Researcher: How does a small helical binder cover a patch of leucines and phenylalanines while also satisfying the polar and charged groups around it? That is the problem posed by this site on an anti-sigma factor antagonist from Bacteroidota.

The target sequence is: MLKTKTIHDIIIVSFDNVNRFNALIAEPVKEQMKSYFAKANSKLILNLEGIEFVDSTGFGVFLSIMKTANNNYGYFKICNISTEVMELFKLLQLHNVFEIYNTLEDCIKSFGSS

The starting minibinder, 68 residues long, is: QRPYTMKQLRDIFKETFEAHAHKLSGVKKEFAEDILAHLNRVAENGADEDEDDNFYLLTMRVIRPLLQ

Predicted complex (target, then binder):
Amino acid sequence: MLKTKTIHDIIIVSFDNVNRFNALIAEPVKEQMKSYFAKANSKLILNLEGIEFVDSTGFGVFLSIMKTANNNYGYFKICNISTEVMELFKLLQLHNVFEIYNTLEDCIKSFGSS
Amino acid sequence: QRPYTMKQLRDIFKETFEAHAHKLSGVKKEFAEDILAHLNRVAENGADEDEDDNFYLLTMRVIRPLLQ
């Protein structure tokens, strides 16, 4: 289940009662999150707390969102990646491609220092 | 561009995975199995285009570490 909240001008997307980010939920999440970048300089945090597995469709969604953010001068950051999901980011050599923070708090603070 | 068709990529990935699956455990093995299942569906249906340049990229990113 997808949850969205806004803190200041930052949109934070998180999940409830979902522990696998796969094809069943990926498409509606992709379109919704890409829509946040319709305006330039939009700020989006994807909070992966509770997610224990991401499949290839899920990583494809992350790449698509990042591409849309970059094309529209937006910011897409990820936080709260579990140990297991981080293994997948590293397998794919994507841990240095996405902007990643340990906690939601650190991720929010990252927008204040820039 | 893509050096392989989806059928060729499926065959290469399957052979690579079977030869090197012992290097994978836990979520990495499950992820590679998911890629192979997806490649099998795409190869059977003949669909190539896509929007799935991301899937092709992710597949290649799994293959490279297994070959090292």

Modeller: Burying nonpolar surface is generally favorable, whereas a polar group taken out of water needs a new partner. The binder meets this mixed surface with its second and third helices. All structures and binding effects here are computed rather than measured, and they may be mistaken.

Researcher: With the start as our working design, what does the binder mutation D34N do?

Modeller: D34, in helix 2, hydrogen-bonds to the side chain and backbone of target S56 and lies against the similarly charged target D55. Predicted binding is essentially unchanged, so D34 stays. Asparagine keeps those contacts, and binder R64 gains a hydrogen bond to target Q93. The charge repulsion apparently costs little.

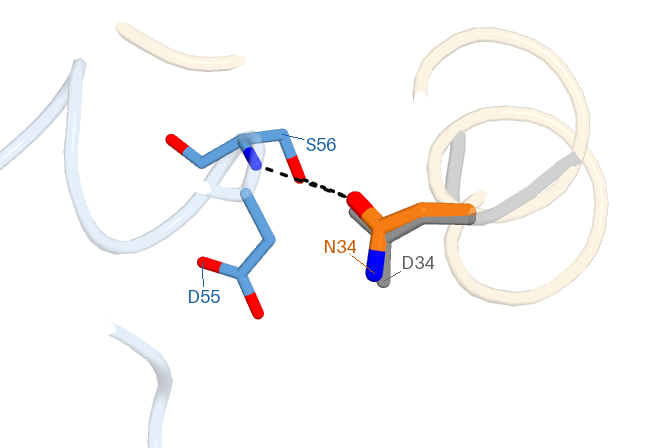
Binder mutation D34N is shown with the old side chain in gray, the new one in orange, and target D55 and S56 in blue. Throughout, dashed lines are the polar contacts of just the one model drawn; the description keeps to bonds found in a majority of the models.

Researcher: What about V27M, earlier in that helix?

Modeller: V27 nestles among target F53, E84, E87 and L88. The mutation is predicted to impair binding. Methionine loses the E87 contact while retaining the others, which suggests that a long, flexible chain fits less well than compact valine.

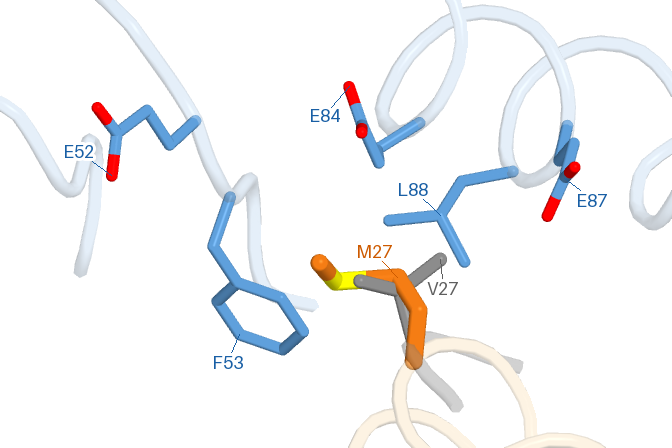
V27M is shown near target F53, E84, E87 and L88.

Researcher: And reversing a charge in helix 3, with R61E?

Modeller: R61 rests against target L92 and hydrogen-bonds to the backbones of L92 and Q93, while its own backbone also bonds to Q93. The computed effect is about neutral, and arginine stays. Glutamate keeps only the L92 contact, so those hydrogen bonds may add little.

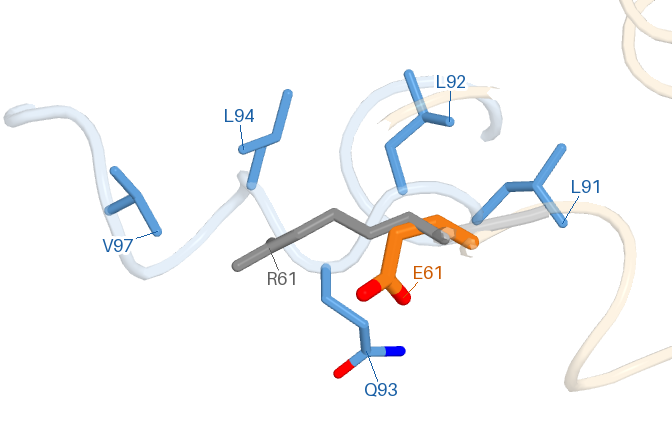
R61E is shown with target L91, L92, Q93, L94 and V97.

Researcher: How does the V27D design fare?

Modeller: Valine touches both the nonpolar F53 and L88 and the acidic E84 and E87 of the target. The predicted effect is negative. Aspartate reaches only F53, although binder I35 now meets target S56. Lost packing and an acid placed near glutamates probably both contribute.

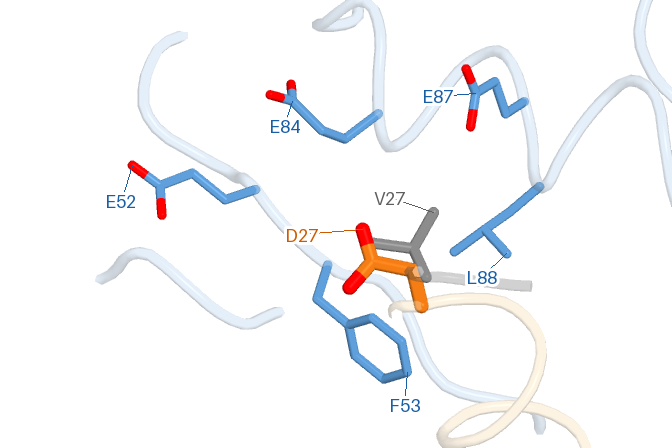
V27D is shown beside target F53, E84, E87 and L88.

Researcher: What happens with a ring there, V27Y?

Modeller: Again we replace the valine lying among target F53, E84, E87 and L88. This is computed to be unfavorable, and V27 stays. Tyrosine touches the same residues, so the contacts alone don't explain it; its bulk may be awkward here.

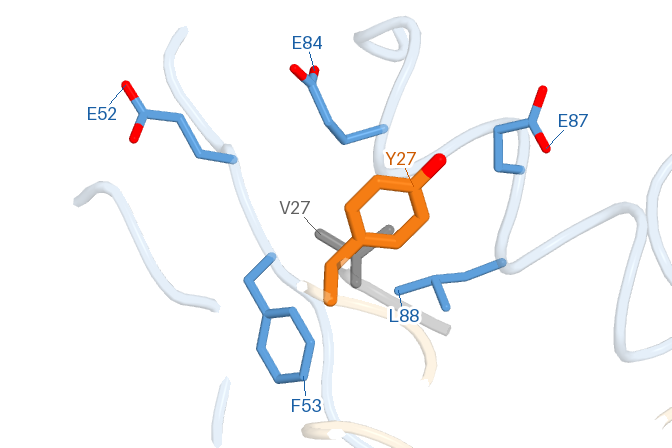
V27Y is shown among target F53, E84, E87 and L88.

Researcher: What about adding a hydroxyl in helix 2, with F31Y?

Modeller: F31 sits amid target F53, V54, D55, S56, F59, L88 and L92. Predicted binding hardly moves, so the working design keeps phenylalanine. Tyrosine preserves these contacts, though binder D34 loses its hold on target D55 and S56. The shared aromatic ring seems to be what matters.

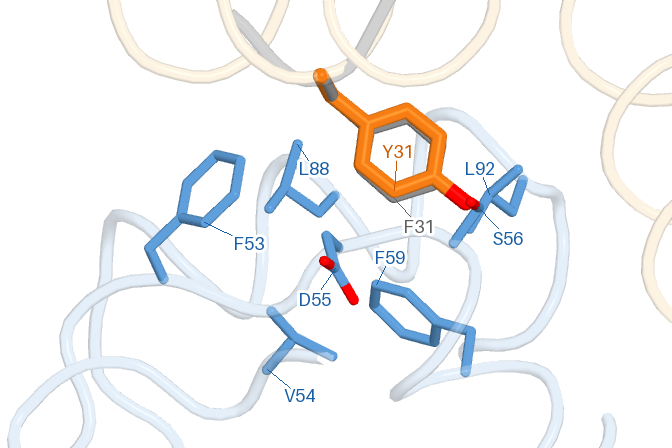
F31Y is shown with target F53, V54, D55, S56, F59, L88 and L92.

Researcher: And an acid at that position, F31E?

Modeller: The phenylalanine ring lies between the target's F53 to D55 loop and its helical F59, L88 and L92. The mutation is predicted to impair binding severely. No reliable bound arrangement emerges, so new contacts cannot be assigned. Burying a charge in place of the ring is the likely problem.

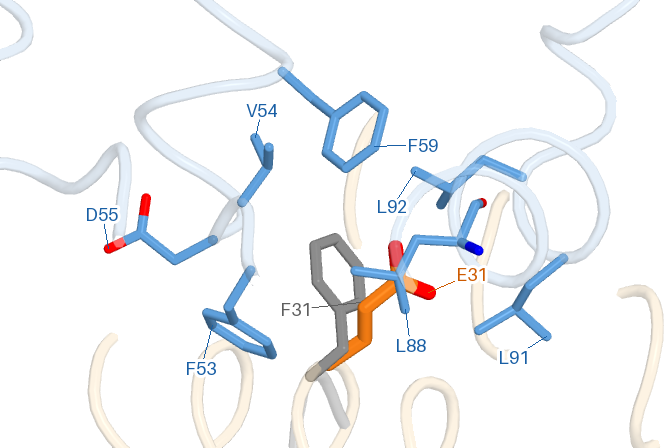
F31E is laid onto the earlier design's pose, near target F53, D55, F59, L88 and L92.

Researcher: What does I35D do, a turn further along?

Modeller: I35 only grazes target S56. The predicted effect is negative. Aspartate forms a hydrogen bond to S56, but binder D34 loses its bonds to that serine and its contact with target D55. Another acid beside these aspartates may be costly, and isoleucine may also support the binder's own fold.

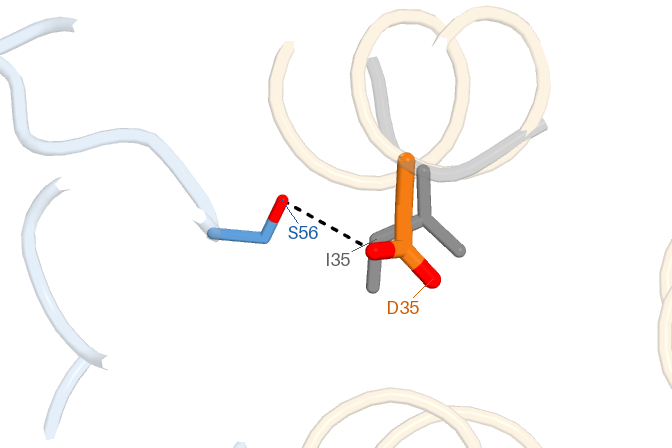
I35D is shown next to target S56.

Researcher: How about a positive charge, F31R?

Modeller: F31 covers the hydrophobic surface that includes target F53, F59, L88 and L92. This design is computed to be strongly unfavorable. Its placement on the target is too uncertain to describe contacts. As with glutamate, the site probably cannot compensate for taking a charge out of water.

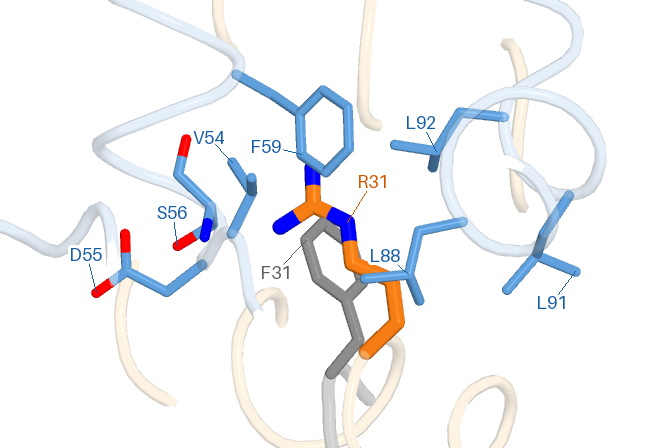
F31R is shown with target V54, D55, F59, L88 and L92.

Researcher: What about the shorter side chain of R61T?

Modeller: Arginine reaches the backbone of target L92 and Q93. Binding is predicted to stay about level, and the mutation is not kept. Threonine touches both without the hydrogen bonds, and binder V62 now meets target L91. Modest packing seems to suffice here.

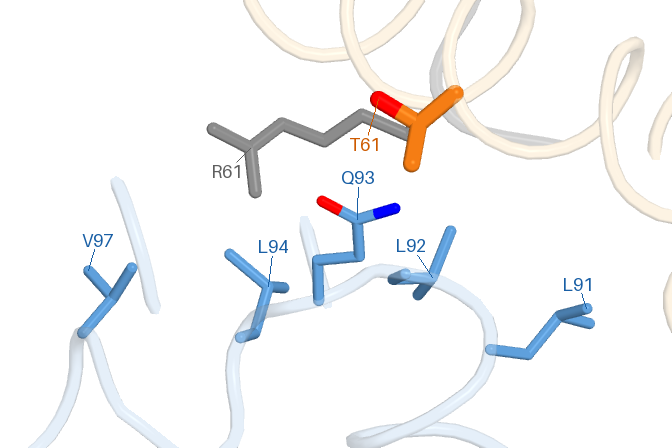
R61T is shown beside target L91, L92 and Q93.

Researcher: And R61F?

Modeller: That replaces the same arginine, bonded to target L92 and Q93. It is predicted to impair binding. Phenylalanine touches only L92, but so does glutamate, so lost contacts don't explain the difference. Perhaps a rigid, nonpolar ring is poorly accommodated beside this loop.

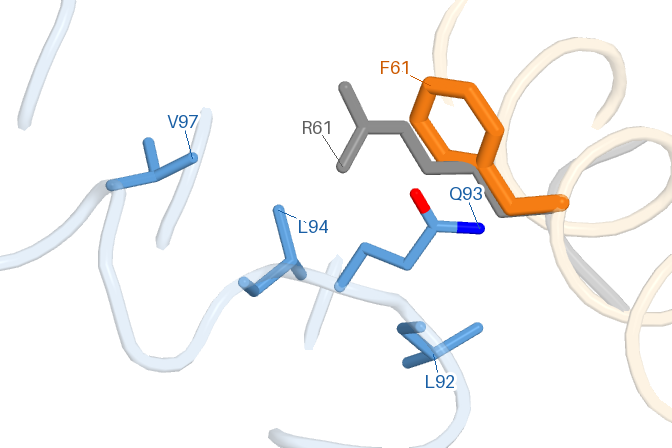
R61F is shown with target L92, Q93, L94 and V97.

Researcher: What does N54D do in helix 3?

Modeller: N54 lies against target G60 and L63 and hydrogen-bonds to the G60 backbone. The predicted effect is roughly neutral, so N54 stays. Aspartate keeps L63 and exchanges the G60 interactions for a salt bridge with target K67, plausibly an even trade.

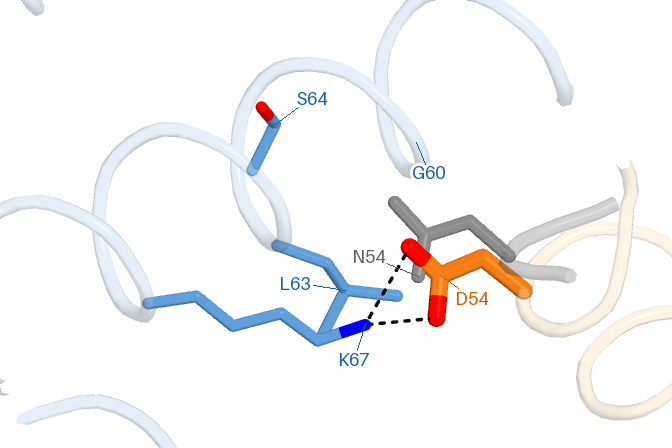
N54D is shown near target G60, L63, S64 and K67.

Researcher: How does an uncharged polar group fare, in F31N?

Modeller: The original ring spans target F53 through S56, along with F59, L88 and L92. The predicted effect is strongly negative. Asparagine retains only F53 and L88. Binder V27 also loses target E87, and binder L58 loses target S56. Avoiding charge seems insufficient: this pocket probably needs a large nonpolar surface to fill it.

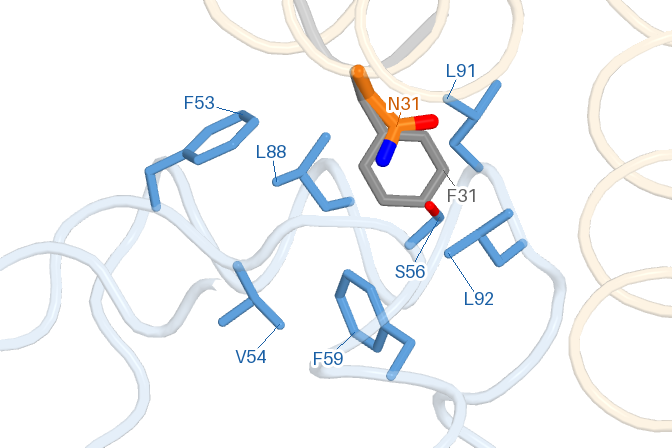
F31N is shown among target F53, V54, S56, F59, L88 and L92.

Researcher: What about P65A, near the end of helix 3?

Modeller: P65 brushes target L91 and Q93. The mutation is predicted to improve binding and enters the working design. Alanine only skims L91, and binder D34 loses its contacts with target D55 and S56, so the interface contacts offer no explanation. Proline lacks the backbone hydrogen that helices use for bonding, and alanine may steady the helix.

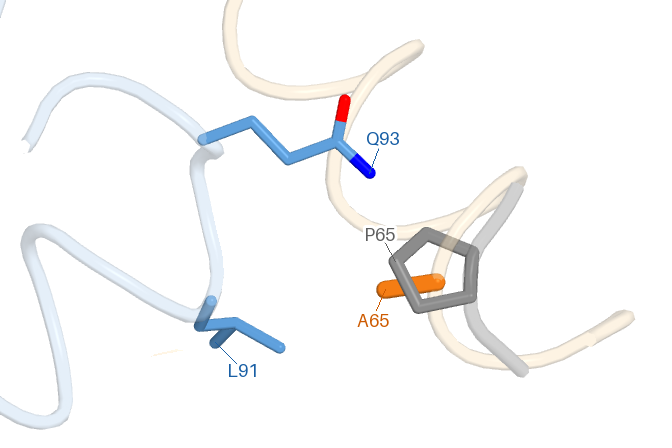
P65A is shown beside target L91 and Q93.

Researcher: With A65 in place, what does L58Y do?

Modeller: L58, in helix 3, fits against target S56, F59, L63 and L92. The mutation is computed to be unfavorable, so leucine stays. Tyrosine adds contact with target L94 and a hydrogen bond to the F59 backbone, and binder D34 regains its bonds to S56. However, binder N54 loses target G60, and binder R61 trades its bond to the target Q93 backbone for simple contact. The larger ring may displace its neighbors at a cost that outweighs the gains.

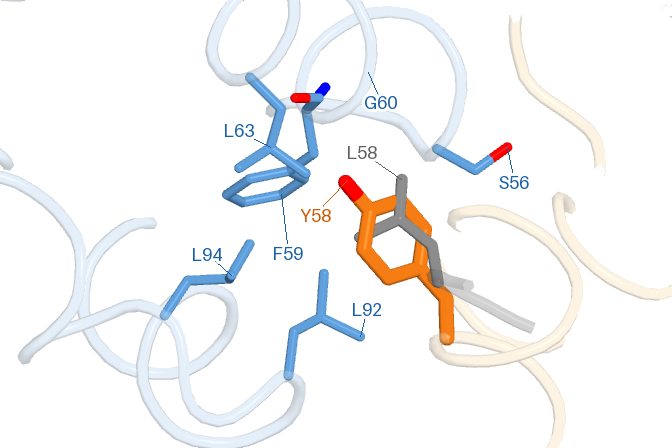
L58Y is shown with target S56, F59, G60, L63, L92 and L94.

Researcher: And F55L, in the same helix?

Modeller: F55 leans on target S56. The predicted effect is positive, and F55L joins P65A in the working design. Leucine makes no persistent target contact, but binder D34 again touches target D55 and hydrogen-bonds to S56. The smaller side chain may let the binder's helices settle more comfortably around that serine.

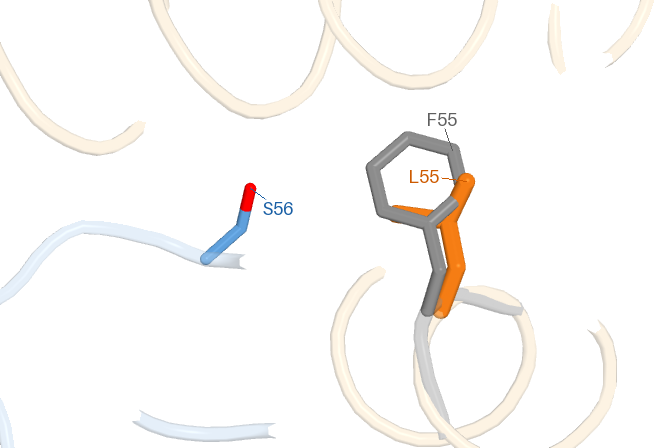
F55L is shown next to target S56.

Researcher: What does R61Q do on that background?

Modeller: Here R61 touches target L92 and bonds to the backbones of L92 and Q93. Binding is computed to be much the same, so arginine stays. Glutamine contacts both without those bonds. Binder K28 gains contact with target E87, while binder D50 loses a salt bridge to target K30. Once again, this position seems to accept varied polar side chains.

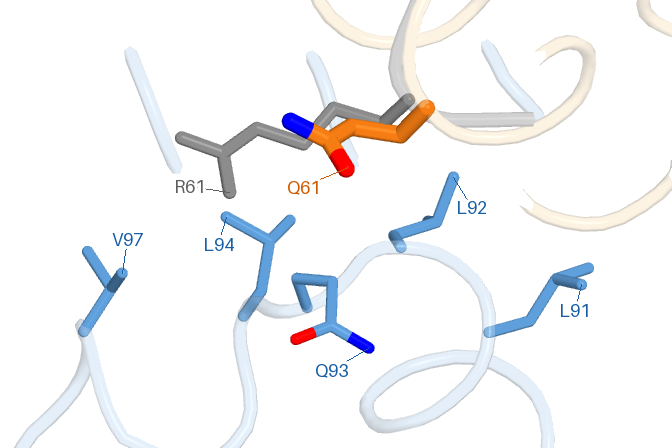
R61Q is shown near target L91, L92, Q93, L94 and V97.

Researcher: Which design comes out best overall?

Modeller: The one carrying P65A and F55L, which is predicted to bind far better than the start.

Its sequence is: QRPYTMKQLRDIFKETFEAHAHKLSGVKKEFAEDILAHLNRVAENGADEDEDDNLYLLTMRVIRALLQ

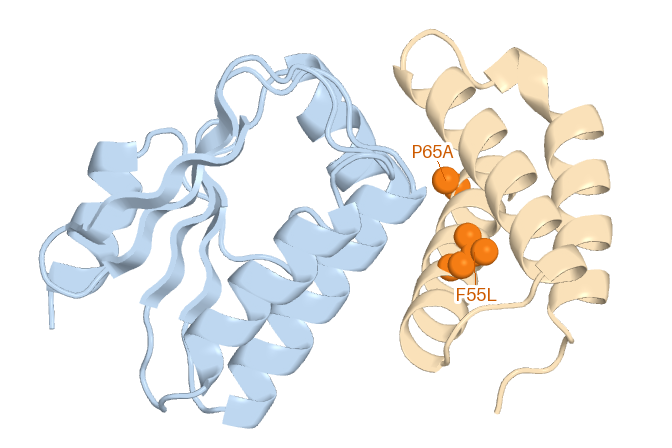
The whole final complex is shown with the target in pale blue, the binder in pale orange, and the changed side chains, L55 and A65, as orange spheres.

Researcher: What does this target want from a binder?

Modeller: The predictions favor a well-fitted hydrophobic center made of binder positions 27, 31 and 58. Position 31 is the most sensitive: phenylalanine or tyrosine suits the pocket lined by target F53, F59, L88 and L92, whereas charged or small polar replacements carry large predicted penalties. Compact valine is favored at 27 over longer, aromatic or acidic side chains, and leucine is favored over tyrosine at 58.

Around that center, the modelled complex pairs binder E30 and D50 with target R20 and K30, binder D34 and H38 with target S56, and binder N54 with target G60 and S64. The polar positions that are varied look forgiving: 34 and 54 accept aspartate or asparagine, and 61 accepts arginine, glutamate, threonine or glutamine. The predictions also favor leucine over phenylalanine at 55 and alanine over proline at 65, although neither replacement makes much target contact. They disfavor an acid at 35, phenylalanine at 61, and extra bulk at 58, even when it adds contacts.